The starting design was a 94-residue minibinder against a Streptococcus ferrochelatase.

Target: MKKAILMMTFGSPEEISFEGVAEFFTNIRRGVRPQDHEIQTLYDNYIRIGGTPLQRITREEVNLVKERVGEEYGIYFANKFSRPFIPDVIKQMETDGVEECICLILEPHYS

Starting binder: NELIEIHVDFLIEFAEMVFNGASPSDLLDLYRKFVEENGGKLPFAVFGIARVKFKGKSAEKIAKRLEEIADKVEESNDESPEDVFAKFAKYLNQ

Folding the sequences together gives this model.
Amino acid sequence: MKKAILMMTFGSPEEISFEGVAEFFTNIRRGVRPQDHEIQTLYDNYIRIGGTPLQRITREEVNLVKERVGEEYGIYFANKFSRPFIPDVIKQMETDGVEECICLILEPHYS
Amino acid sequence: NELIEIHVDFLIEFAEMVFNGASPSDLLDLYRKFVEENGGKLPFAVFGIARVKFKGKSAEKIAKRLEEIADKVEESNDESPEDVFAKFAKYLNQ
């Protein structure tokens, strides 16, 4: 579709595991893996909060947006530091014939 | 759940207003109305907006620019919605 909505986030670990957390924070550090004790601390924090609930909620929102807009807009989702990565999604949008998009950068905001 | 559906309706309306050339003031009013109507409870908030036109631009440049905008959003996440929208209104015409 020529018009698209791109929903973007910072991202989260793709799995809540020692190596999934390591991969995510290595991406944040541009390829520099954290020390094992730092990874353990970050992993323990994810376990304490019950995983990545905000990532699941974001995926549900993306799917519901797709259902509601039908063929009027192409709907895309990207993350800065986890799959799907921004560069890969932008390339896919170009290949799909997108001419213009509105990018919405979503961050958690609790009140 | 109902809150997710309400947020999705907001996101769609917000994006449509941007495509139709709504001013930053109009977008802020929509955001404030939504927050007020829902008791200030959102799972996500829009903290950055960019309009991207693909013609004449490489996908690599577009991606790098969006990554830069995302970094600026992260740096400003303690600011009021008014300050955030004012800062990012410039990206609506890029």

The binder's strand, roughly residues 44 to 53, paired with the target strand running from Cys101 to Glu107. Its first helix lay against target Leu64, Val65 and Arg68, while its third helix covered target Met8, Ile90 and Ile105. All structures and binding effects here came from computation, not measurement.

## Round 1

Phe14→Trp + Gly48→Pro + Leu66→Val was predicted to be affinity-neutral. Trp14 lost touch with target Leu104, while Val66 still reached target Met8, Ile90 and Cys103. Proline, lacking an amide hydrogen, gave up the backbone bond to target Ile105, but a new one from binder Ile49 to target Cys103 may have compensated.

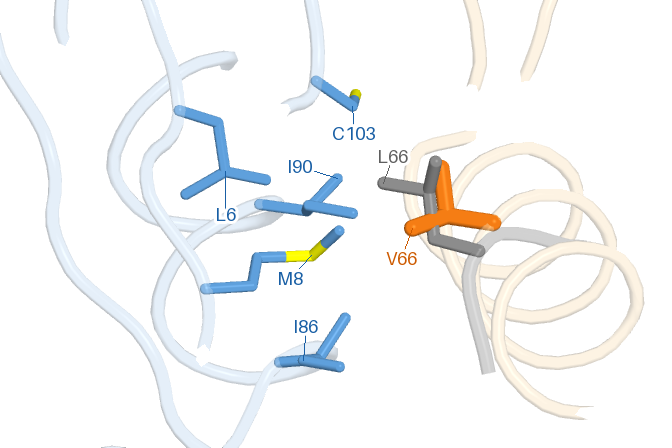
Leu66→Val near target Met8, Ile90 and Cys103, with the old side chain gray, the new one orange and the target blue. In every panel, a dashed line is a polar contact in that particular model; the text counts only contacts that most of the models share.

## Round 2

In the Phe14→Trp + Ala50→Lys + Ile62→Val variant, predicted recognition of the target was intact. Lys50 kept the backbone bond to target Cys103, and Val62 still met target Ile90. Trp14 again left target Leu104, suggesting that contact was dispensable.

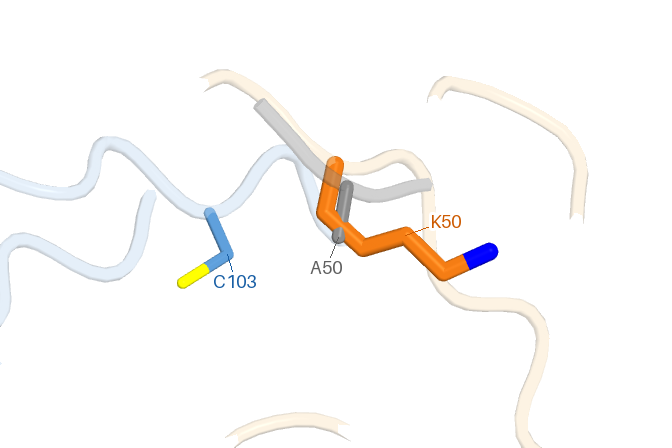
Ala50→Lys beside target Cys103.

## Round 3

The Tyr31→Leu + Ala50→Phe + Lys57→His variant was modelled as a weaker binder. Phe50 added packing against target Cys103 and Ile105, but binder Ile69 lost Ile105, so the ring may have crowded its neighbor. Positions 31 and 57 had little target contact either way, although replacing Tyr31 could have affected the fold.

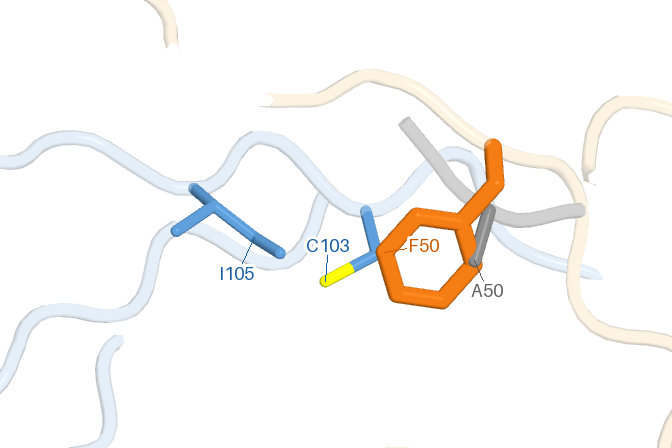
Ala50→Phe with target Cys103 and Ile105.

## Round 4

Phe14→Tyr + Phe44→Leu + Glu67→Gln came out level with the running best in predicted binding. Tyr14 and Gln67 kept their contacts with target Leu104 and Ile86, respectively. Leu44 left the pocket around target Leu54, Ile57 and Leu106, a surprisingly cheap loss that the contacts did not explain.

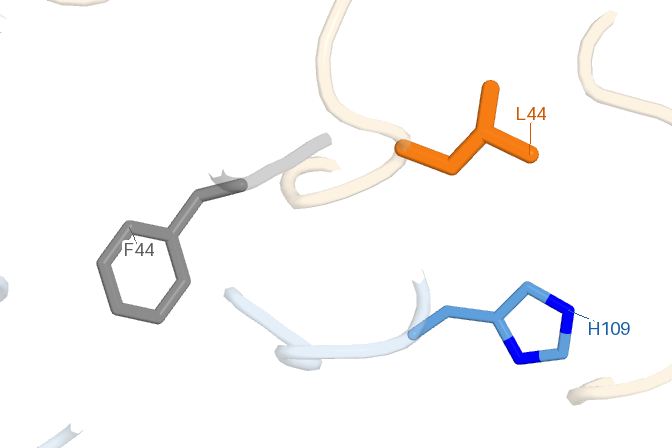
Phe44→Leu near target His109, with the old binder laid onto the new pose.

## Round 5

Carrying Arg51→Tyr + Ala63→Ile, the binder was unchanged in predicted binding. Tyr51 replaced a salt bridge to target Glu100 with a hydrogen bond and packing, plausibly an even trade. The larger Ile63 met the same target residues as alanine, Pro87 and Ile90.

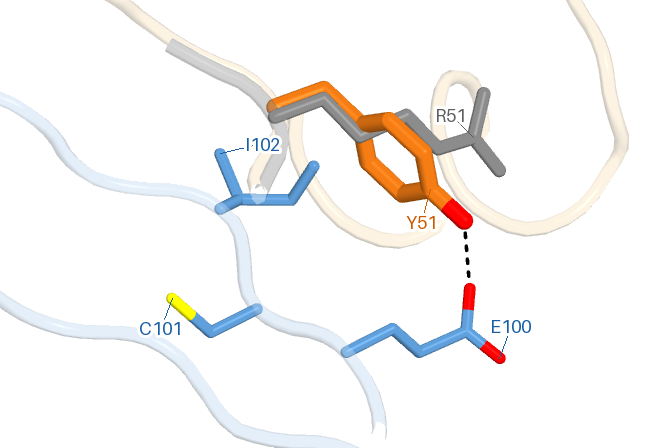
Arg51→Tyr beside target Glu100 and Ile102.

## Round 6

Ala15→Asp + Phe44→Tyr + Ala45→Asn was predicted to reduce affinity. Tyr44 retained only target Leu106 from the pocket, while Asn45 kept its backbone bond to target Glu107. Asp15 put a charge against hydrophobic target Ile5, a plausible cost because burying a carboxylate strips away its water.

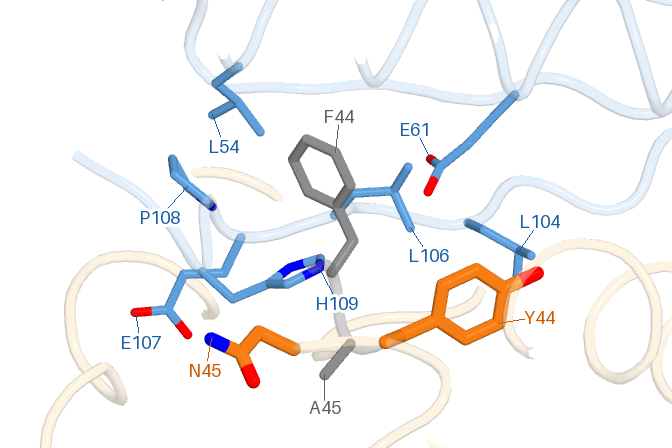
Phe44→Tyr + Ala45→Asn near target Leu106, Glu107 and His109.

## Round 7

With Val8→Leu + Phe47→Arg, modelled recognition of the target held steady. Leu8 kept target Val65 but lost Glu61 and Leu64. Arg47 let go of target His109 yet preserved the backbone bond to Ile105, which perhaps mattered more than the ring.

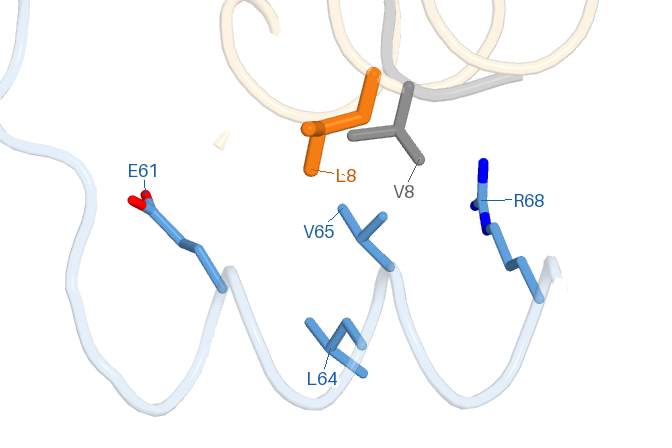
Val8→Leu facing target Glu61, Leu64 and Val65.

## Round 8

The Leu3→Asp + Leu42→Asp + Val52→Glu variant seemed no different as a binder in the model. Positions 3 and 42 had hardly engaged the target, probably leaving their new charges in water. Glu52 lost side-chain packing on target Cys101 but maintained the backbone pairing.

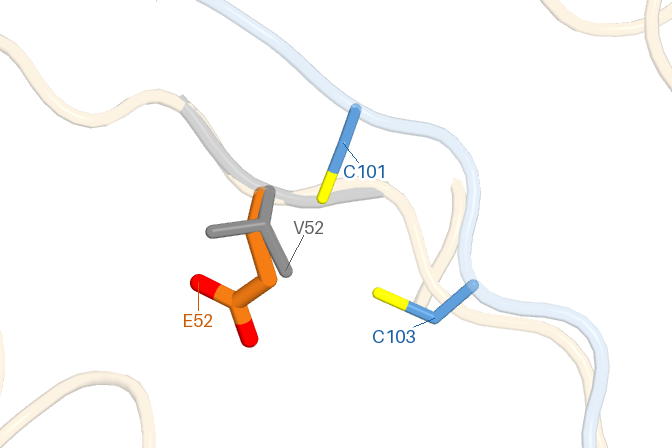
Val52→Glu near target Cys101 and Cys103.

## Round 9

Phe44→Met + Ala59→Pro + Glu67→Asp placed above the running best in predicted binding, and all three changes were carried forward. Flexible Met44 held target Leu54, Leu106 and Pro108, giving up Ile57, Thr58 and Glu61 while adding Glu107. Pro59 shifted from target Ile90 toward Glu94, keeping Lys91. The shorter Asp67 exchanged packing on target Ile86 for a salt bridge with Lys80. Any of these could have contributed.

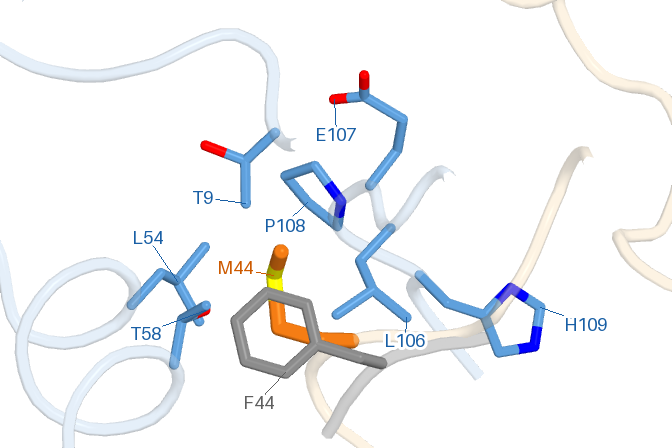
Phe44→Met among target Leu54, Leu106, Glu107 and Pro108.

## Round 10

Carrying Val8→Leu + Pro43→Gly + Glu74→Gln, the binder was severely impaired in predicted binding. Leu8 lost target Glu61 and Arg68, while Gln74 stayed on target Phe10. Gly43 kept the backbone bond to target His109 but lost Ile57. Since Leu8 had been tolerated earlier, I would suspect glycine loosening the loop before the strand.

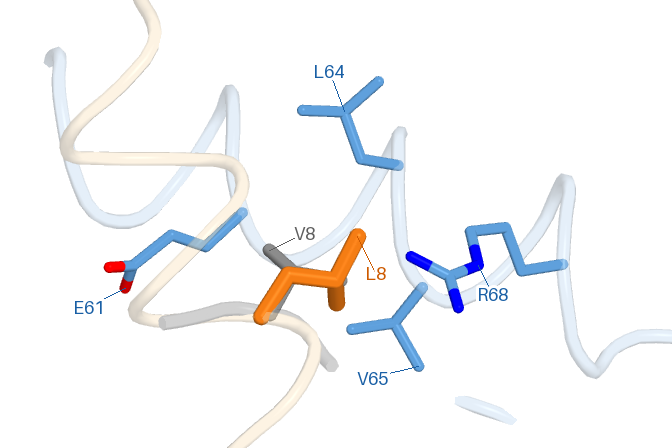
Val8→Leu facing target Glu61, Leu64, Val65 and Arg68.

## Round 11

Phe14→Leu + Glu74→Gln was predicted to enhance affinity, and the pair joined the running best. Phe14 had only grazed target Leu104, and Leu14 made no lasting contact. Gln74 still rested on target Phe10, so contacts alone did not explain the gain. Removing a negative charge, which in the starting design lay near target Glu107, may have helped. The result also made Gln74 an unlikely culprit in the previous round.

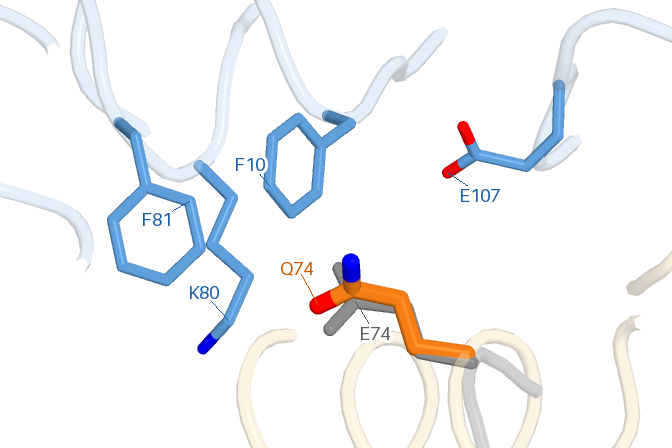
Glu74→Gln near target Phe10 and Glu107.

## Round 12

In the Met44→Arg + Phe47→Arg variant, predicted recognition was poorer. Arg44 bonded to target Thr58 and formed a salt bridge with Glu61, while Arg47 formed one with target Glu107. However, position 44 lost target Leu54 and Pro108, and binder Pro43 lost its hold on target Ile57 and His109. The new charge pairs apparently could not offset that disruption.

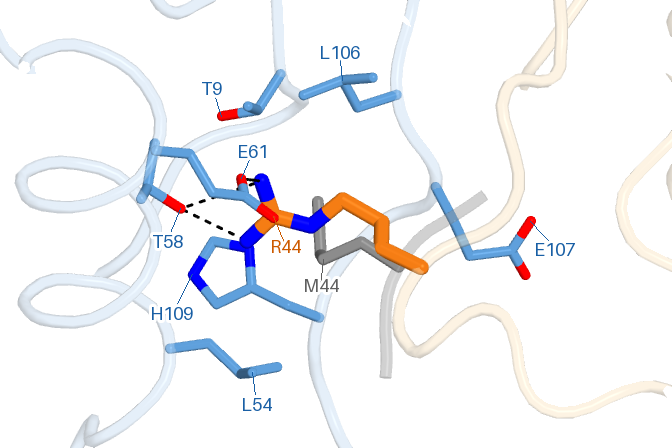
Met44→Arg near target Leu54, Thr58 and Glu61.

## Round 13

The Gly40→Ser + Gln74→Leu variant bound about as well as the running best in the model. Ser40 gained a backbone hydrogen bond to target Ser111, and Leu74 reached beyond target Phe10 to Lys80 and Phe81. These extra contacts brought no evident benefit, though leucine did keep position 74 uncharged.

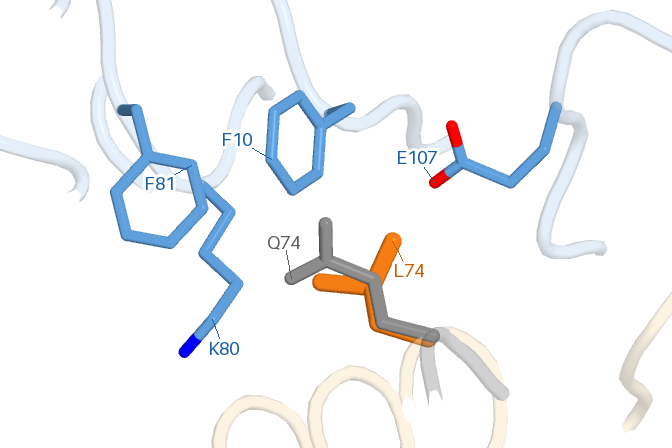
Gln74→Leu with target Phe10, Lys80 and Phe81.

## Round 14

Val73→Ala + Gln74→Asn + Pro81→Ser fell below the running best in predicted binding. Asn74 still touched target Phe10, but Ala73 scarcely reached target Ile105 and Ser81 left target His109. Thinner nonpolar packing was a likely cause.

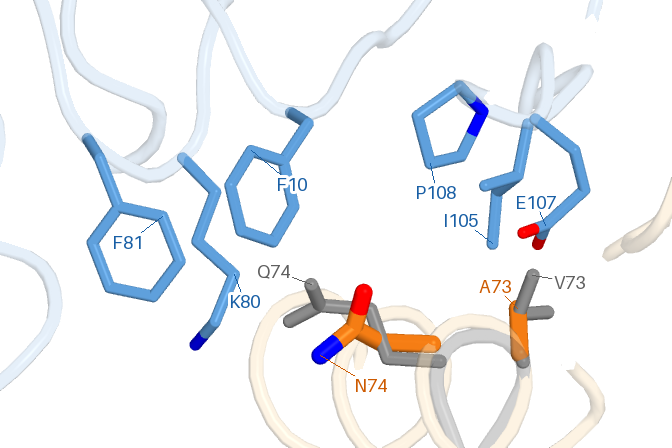
Gln74→Asn + Val73→Ala near target Phe10 and Ile105.

## Round 15

Carrying Glu5→Gln + Ile49→Phe + Ala50→Met, the binder was impaired in predicted binding. Gln5 traded the salt bridge with target Arg68 for a hydrogen bond. Phe49 kept target Leu104 but lost Ile102, and Met50 added nothing to the backbone bond with target Cys103. Either the lost charge pair or poorer strand fit could have been responsible.

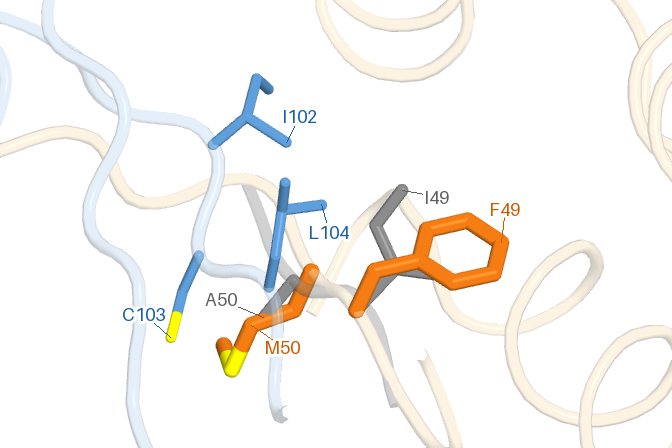
Ile49→Phe + Ala50→Met along target Ile102, Cys103 and Leu104.

## Round 16

Val18→Asp + Leu66→His was expected from the model to reduce affinity. Asp18 remained against target Ile102, while His66 kept target Met8 and Cys103 but lost Ile90. Both brought polar groups onto greasy surfaces, probably a worse match than the aliphatic residues they replaced.

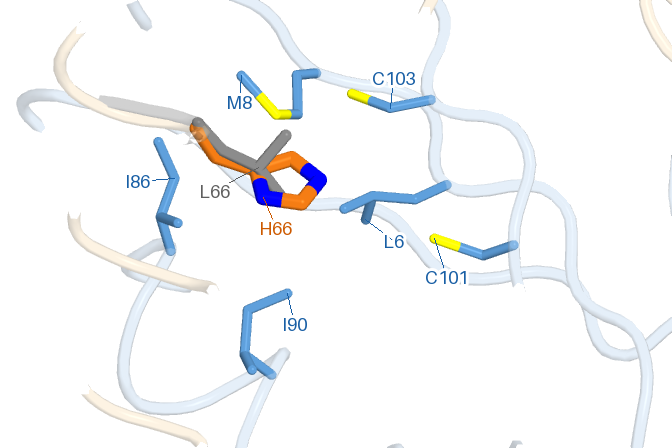
Leu66→His among target Met8, Ile90 and Cys103.

## Round 17

In the Val52→Ala + Ile69→Leu variant, computed recognition was intact. Like glutamate earlier, Ala52 lost packing on target Cys101 while keeping the backbone bond, suggesting that this side chain mattered little. Leu69 covered target Ile105 as isoleucine had.

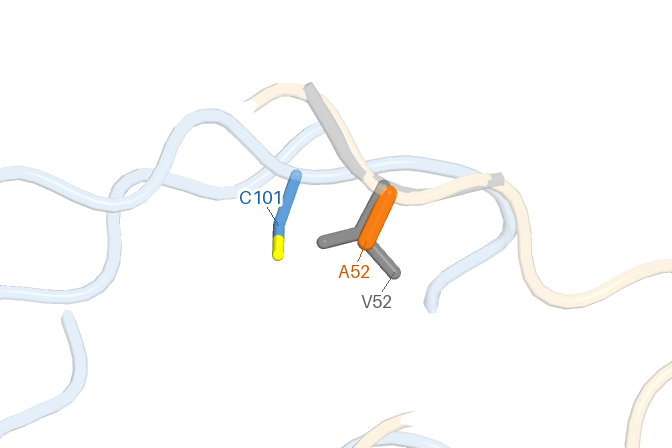
Val52→Ala beside target Cys101.

## Round 18

The Met44→Asn + Lys53→Ile variant, modelled with the target, seemed no different as a binder. Asn44 swapped methionine's packing for hydrogen bonds to target Thr58 and Glu61, so this pocket apparently accepted a small polar residue too. Ile53 lay against target Glu100 as lysine had.

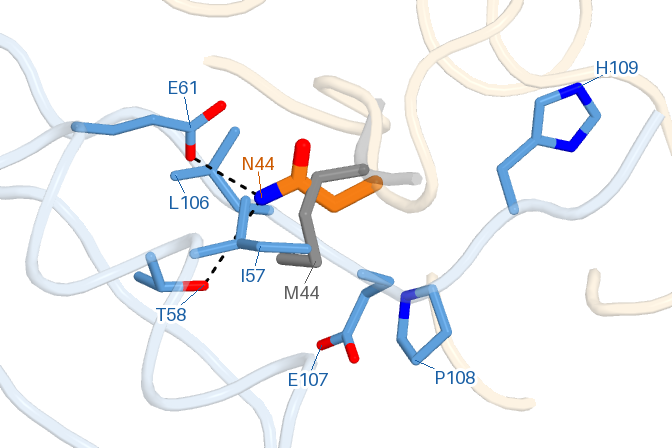
Met44→Asn near target Thr58 and Glu61.

## The final design

The best design came from round 11 and carried Phe14→Leu + Phe44→Met + Ala59→Pro + Glu67→Asp + Glu74→Gln. Its predicted binding was far better than the start's, with a confidently modelled interface.

Final binder: NELIEIHVDFLIELAEMVFNGASPSDLLDLYRKFVEENGGKLPMAVFGIARVKFKGKSPEKIAKRLDEIADKVQESNDESPEDVFAKFAKYLNQ

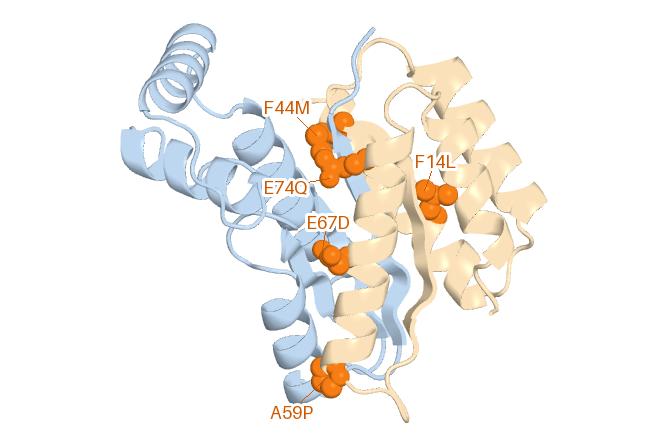
The final complex, with the target pale blue, the binder pale orange and changed side chains as orange spheres.

Because changes came in groups, preferences at individual positions remain inferences. The predictions favor a binder strand paired with target Cys101 to Glu107, with fairly free side-chain choice at binder positions 47 and 51 to 53. Around it, they favor nonpolar residues: binder Ala15, Val18 and Ile49 over target Ile5, Ile102 and Leu104, and aliphatic side chains at 66, 69 and 73 over target Met8, Ile90 and Ile105.

They also favor binder Pro43 ahead of the strand, Met44 in the target's Leu54 pocket (asparagine was comparable), and uncharged glutamine or leucine at 74. Binder Pro59 and Leu14 accompanied the gains, and acids at 5 and 67 complemented target Arg68 and Lys80.

The changes to avoid, on these predictions, are polar groups at binder positions 15, 18 and 66, glycine at 43, tyrosine or arginine at 44, bulky hydrophobes at 50, and trimming 73 and 81 together.